Designing a minibinder against an AIG2-like protein from Halobacteriovorax

The target was a gamma-glutamylcyclotransferase AIG2-like domain-containing protein from Halobacteriovorax, possibly just one domain of it. The site combined helical surface with several neighbouring loops.

Target sequence: MKIFVFGSLLSQDVLNIVLGENHIRLDKLPIKEISNFQAYYVENEDYPMLVEKEYEVLSGKVITIDNKEHLDRLTHYEGEENPLKIISADDSLYAFLADSTLTPSPKKWDLNNWLQSPAYKDFLERVKKFMSQIELGLDNW

The 66-residue starting binder: SILETPADVRRYRRLRPKVEARLEAGVSAEEILSFQPKKRSLAIAEVILEELRQDPRYAHLFERQQ

All structures and binding changes here were computed, with each variant judged by its predicted interface rather than by experiment. Each was built on and compared with the incumbent, the best design up to that point. The starting binder could not be placed on the target with confidence.

The first variant combined R10I and R11Q in helix 1 with F35M in helix 2, and predicted affinity rose. Binder Ile10 and Gln11 settled against target Thr101, with Gln11 hydrogen bonding to it, while Met35 lay against target Lys129, Phe130, Gln133 and Trp141. No single mutation could be credited, and all three were carried forward.

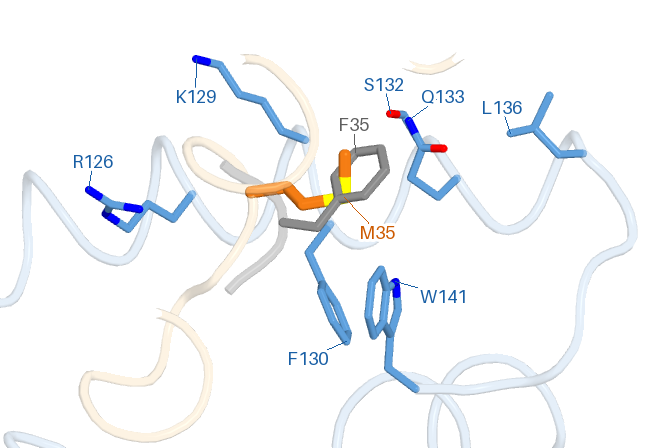
F35M near target Lys129, Phe130, Gln133 and Trp141, with the old side chain gray, the new one orange and target residues blue. These views use one predicted model apiece and draw its polar contacts as dashes; a bond that most other predictions lack is treated as absent in the text.

K38V, in the binder loop after helix 2, made the modelled interaction far weaker. Lys38 had rested on target Tyr47, hydrogen bonded to the Glu78 backbone and formed a salt bridge with Glu81. Valine is short and has no polar group, which probably explains why no reliable pose remained. Lysine stayed.

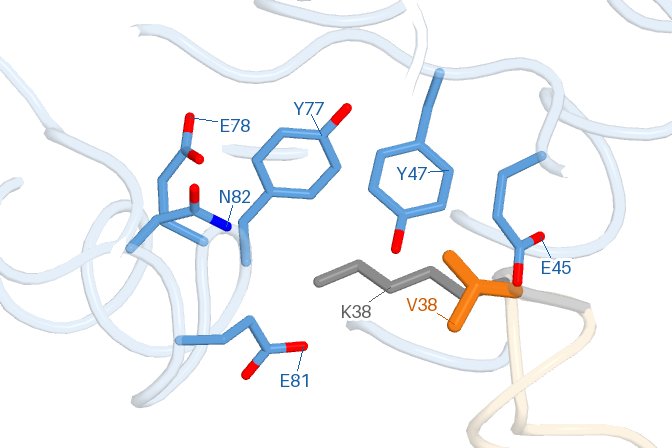
K38V with target Tyr47, Glu78 and Glu81.

Next door, P37L came out ahead in the prediction. Pro37 had touched target Phe123 and Phe130, whereas leucine reached Tyr77, Arg126, Val127 and Phe130. Filling this largely hydrophobic pocket apparently outweighed the loss of backbone hydrogen bonds from binder residues 33, 34 and 36 to target Arg126. This variant became the incumbent.

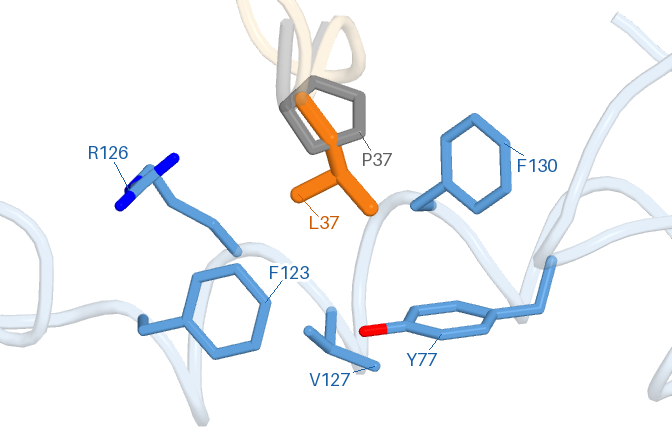
P37L among target Tyr77, Phe123, Arg126, Val127 and Phe130.

Q36N, in the same loop, left predicted affinity about level. Gln36 had only grazed target Trp141, and the shorter asparagine packed against it. Binder Met35 gained backbone hydrogen bonds while Lys18 lost its bond to the Trp141 backbone, so the changes may have cancelled. It was not kept.

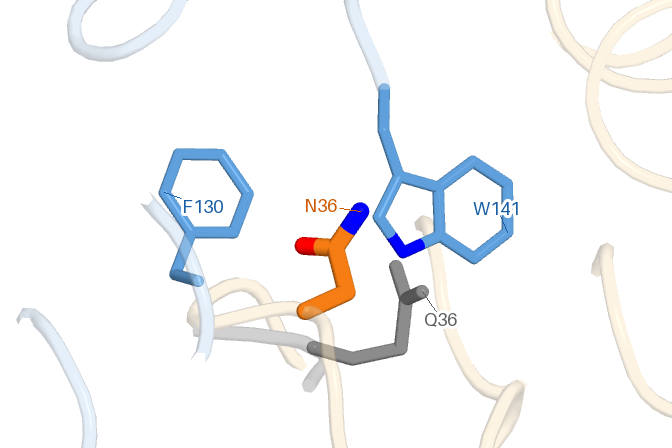
Q36N beside target Phe130 and Trp141.

With K18V in helix 1, predicted affinity fell. Lys18 had formed a salt bridge with target Glu80, lain against Asn140 and Trp141, and hydrogen bonded to both their backbones. Valine retained only packing on Trp141. Binder Arg14 picked up a bridge to Glu80, but that seemingly could not replace the long, charged lysine.

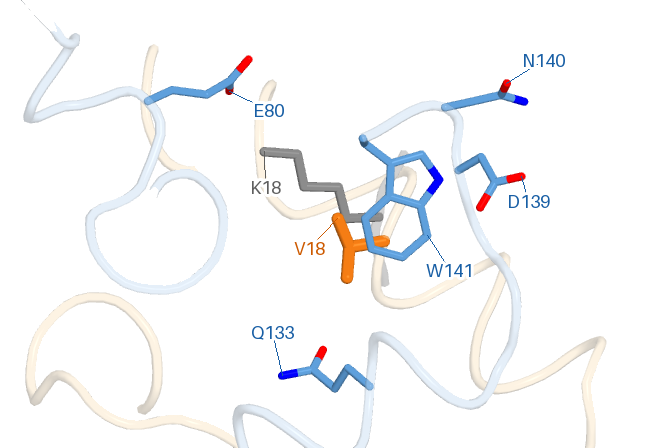
K18V with target Glu80, Asn140 and Trp141.

The loop pair L37V and K38W finished far behind in the prediction. Val37 touched target Phe123, Arg126 and Phe130 but no longer Tyr77 or Val127. Trp38 lay on Tyr47 and Phe123, giving up lysine's bonds to Glu78 and Glu81. Either the underfilled pocket or the missing polar contacts could have been responsible.

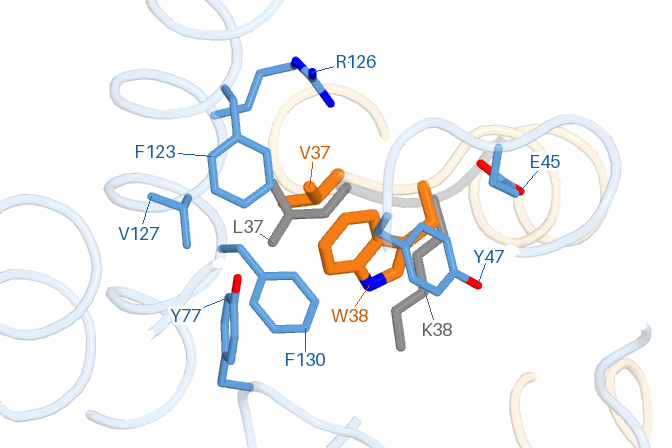
L37V and K38W near target Tyr47, Tyr77, Phe123 and Phe130.

R14F, in helix 1, was expected to hurt binding. Phenylalanine still leaned on target Glu80, as arginine had, but could not make the salt bridge to Asp99. An uncharged ring was probably a poor match for these acidic loops, and Arg14 remained.

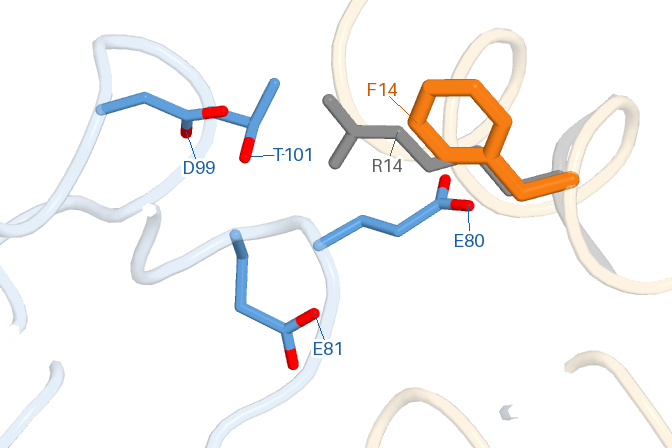
R14F facing target Glu80 and Asp99.

Reversing a charge with K18E also weakened the modelled interaction. Glutamate made no lasting contact where lysine had engaged target Glu80, Asn140 and Trp141, plausibly because Glu80 repelled it. Together with the valine result, this suggested that position 18 benefited from a positive charge.

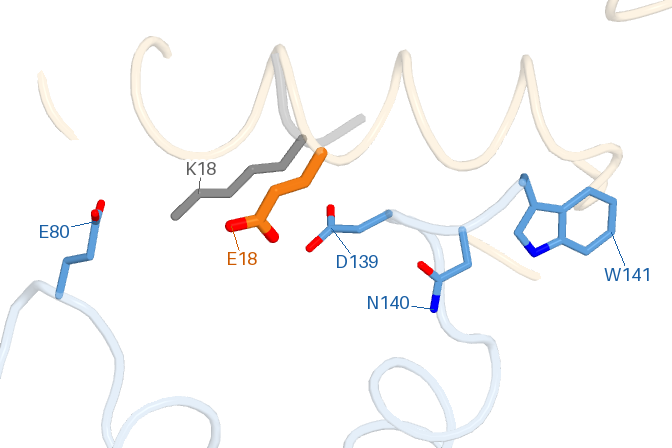
K18E with target Glu80, Asn140 and Trp141.

M35N, in helix 2, strengthened the modelled interaction and was adopted. Asparagine touched target Lys129 and Gln133, just as methionine had in the incumbent, so its own contacts did not explain the gain. Elsewhere, binder Val27 reached target Leu136, the Leu37 backbone bonded to Arg126, and Arg22 lost contact with Leu138.

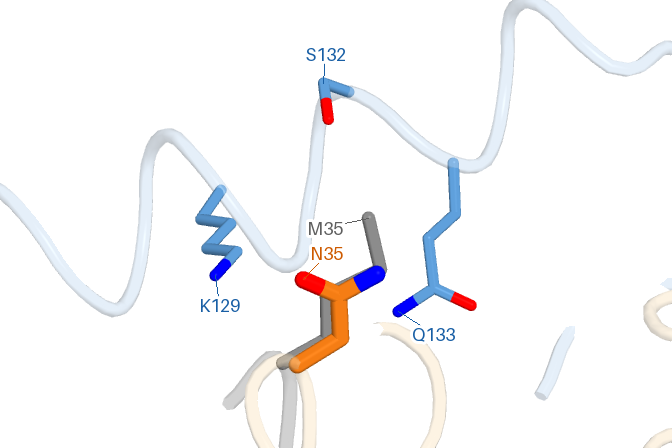
M35N beside target Lys129, Ser132 and Gln133.

R22I, in helix 1, made no real difference to the prediction. Arg22 had hydrogen bonded to target Gln133 and the Asp139 backbone and packed against Trp141, while isoleucine merely touched Gln133. Those arginine contacts thus appeared dispensable, though the incumbent was retained.

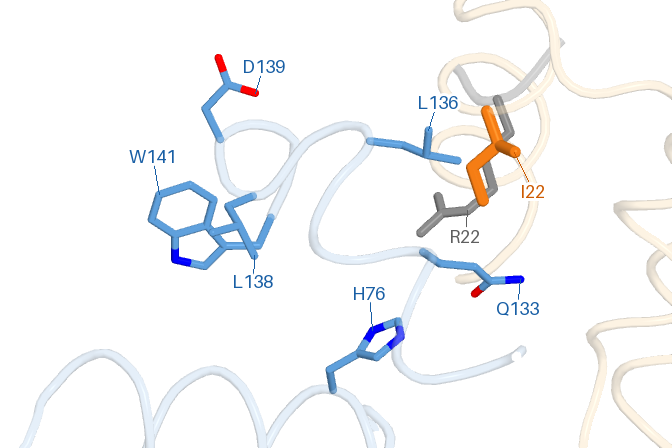
R22I near target Gln133, Asp139 and Trp141.

Pairing R22M with N35Y raised predicted affinity. Met22 traded arginine's hydrogen bonds for packing against target Leu136, Leu138 and Trp141. Tyr35 kept the contacts with Lys129 and Gln133 and extended to Leu136, and binder Glu31 gained a salt bridge to target Lys129. Better coverage of the hydrophobic patch was a plausible cause, although the two mutations were not tested separately. Both entered the incumbent.

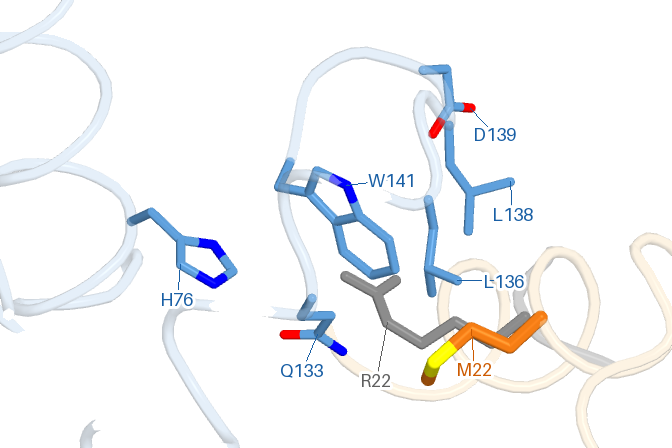
R22M with target Leu136, Leu138 and Trp141.

I10Y and A25D in helix 1, together with Y35G in helix 2, sent predicted affinity sharply down. Position 10 exchanged packing on target Thr101 for a hydrogen bond to Glu80, and binder Arg14 lost its bonds to Asp99 and Thr101. Position 25 went from brushing target Leu138 to brushing Leu136. Gly35 only skimmed the surface where tyrosine had packed, and glycine also tends to destabilize helices. The blame could not be divided among the three.

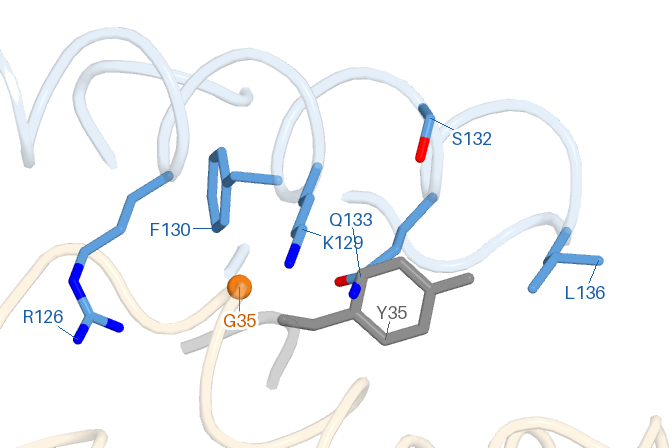
Y35G opposite target Lys129, Gln133 and Leu136.

L37D came out behind in the prediction. In the incumbent, this loop leucine contacted target Tyr77, Phe123, Arg126, Val127 and Phe130. Aspartate kept only Phe130 and the backbone hydrogen bond to Arg126, and binder Lys38 lost its bond to the Glu78 backbone. A short, charged side chain presumably suited the greasy pocket poorly.

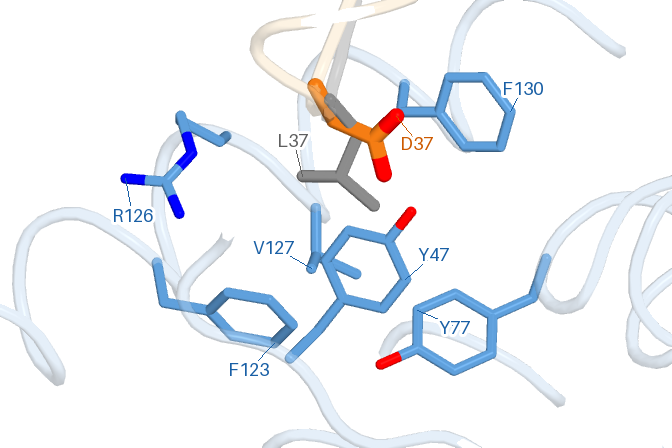
L37D among target Tyr77, Phe123, Val127 and Phe130.

The modelled interaction got weaker with V27F, in the loop between helices 1 and 2. Both side chains touched target Leu136, but with phenylalanine present, binder Met22 and Tyr35 no longer did, and the bridge from Glu31 to target Lys129 disappeared. The larger ring may have crowded out its neighbours, so valine stayed.

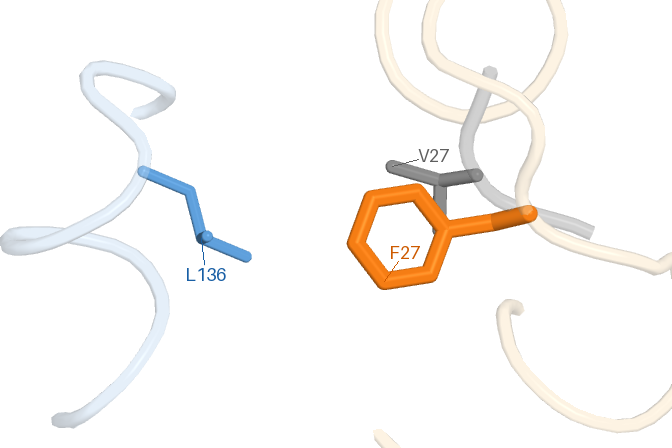
V27F against target Leu136.

K38N left the predicted binding essentially unchanged and was not adopted. Asparagine gave up lysine's bonds to target Glu78 and Glu81, but packed against Glu45 and Tyr47 and hydrogen bonded to Tyr47. Binder Lys39 also gained a bond to the target Asn44 backbone. Set against valine, this suggested that polar bonding mattered more here than the charge itself.

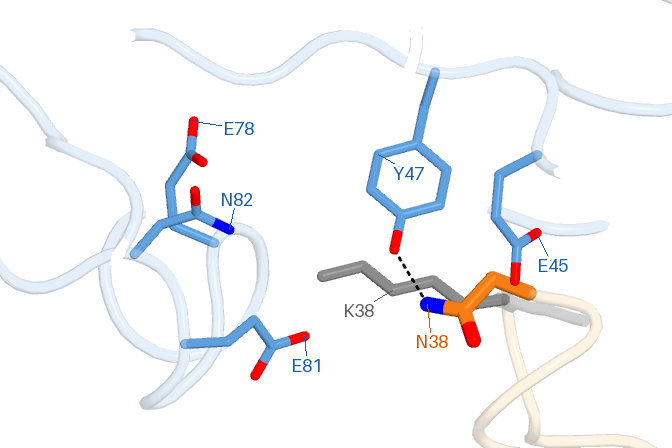
K38N with target Glu45, Tyr47, Glu78 and Glu81.

Restoring the original proline with L37P lowered predicted affinity. It preserved the backbone bond to target Arg126, but packed against only Phe130, and binder Met22 and Val27 slipped off target Leu136. This reinforced the idea that leucine's reach into the pocket mattered.

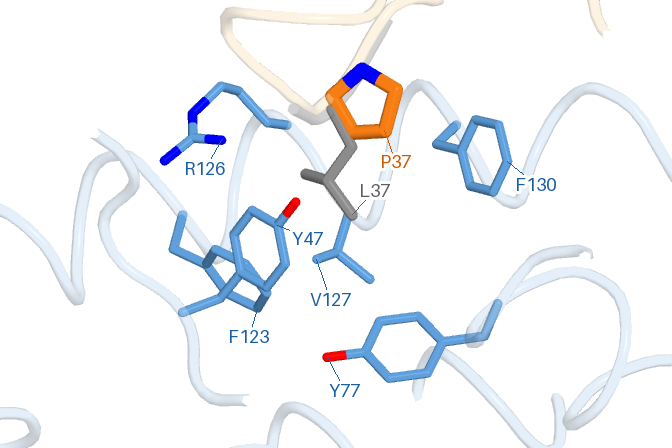
L37P among target Tyr77, Phe123, Arg126 and Phe130.

Combining R14W and K18F in helix 1 with Y35L in helix 2 was expected to hurt badly. No credible pose was found. The mutations removed Arg14's bonds to target Asp99 and Thr101, Lys18's bridge to Glu80, and the tyrosine that had covered Lys129, Gln133 and Leu136. Losing both charges was a likely contributor, given the earlier single mutations, but Y35L was never isolated.

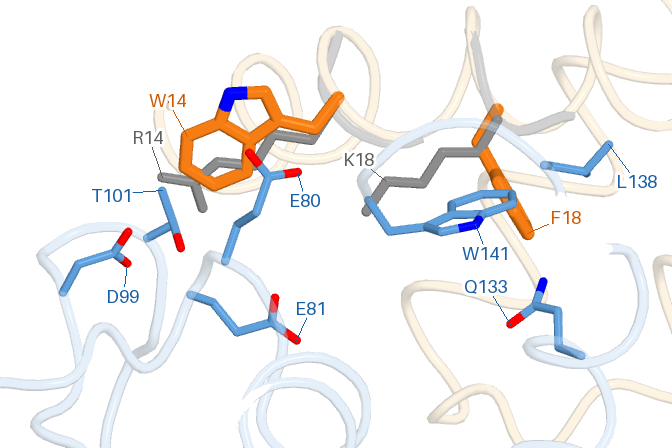
R14W and K18F, overlaid on the incumbent's pose, near target Glu80, Asp99 and Trp141.

The best design overall was therefore the one from the R22M and N35Y variant, carrying R10I, R11Q, R22M, F35Y and P37L relative to the start. It came out far ahead of the starting binder in the prediction, with a confidently modelled interface.

Final sequence: SILETPADVIQYRRLRPKVEAMLEAGVSAEEILSYQLKKRSLAIAEVILEELRQDPRYAHLFERQQ

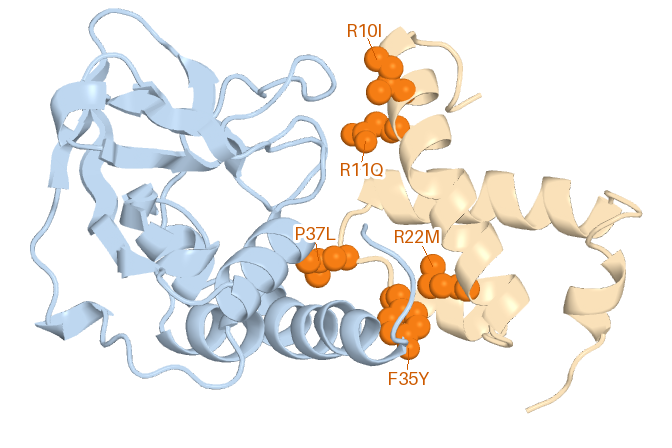
The final complex, with the target pale blue, the binder pale orange and side chains that differ from the start as orange spheres.

On this target, the predictions favored hydrophobic packing flanked by polar anchors. The clearest preference was leucine at binder position 37, in the pocket of target Tyr77, Phe123, Val127 and Phe130. Met22, Val27 and Tyr35 clustered around target Leu136, with Ile10 and Gln11 on Thr101, although the support for positions 10, 11, 22 and Tyr35 came from combined mutations.

The acidic loops favored long, positive side chains, with binder Arg14 facing target Asp99 and Lys18 facing Glu80. Position 38 did best with a polar residue, lysine or asparagine, beside target Tyr47. Binder Lys39 and Arg40 also engaged target Glu45, and Glu31 paired with Lys129, but none of these was varied. The predictions argued against hydrophobic replacements at 14, 18 or 38, negative charge at 18 or 37, proline at 37, and a bulky ring at 27.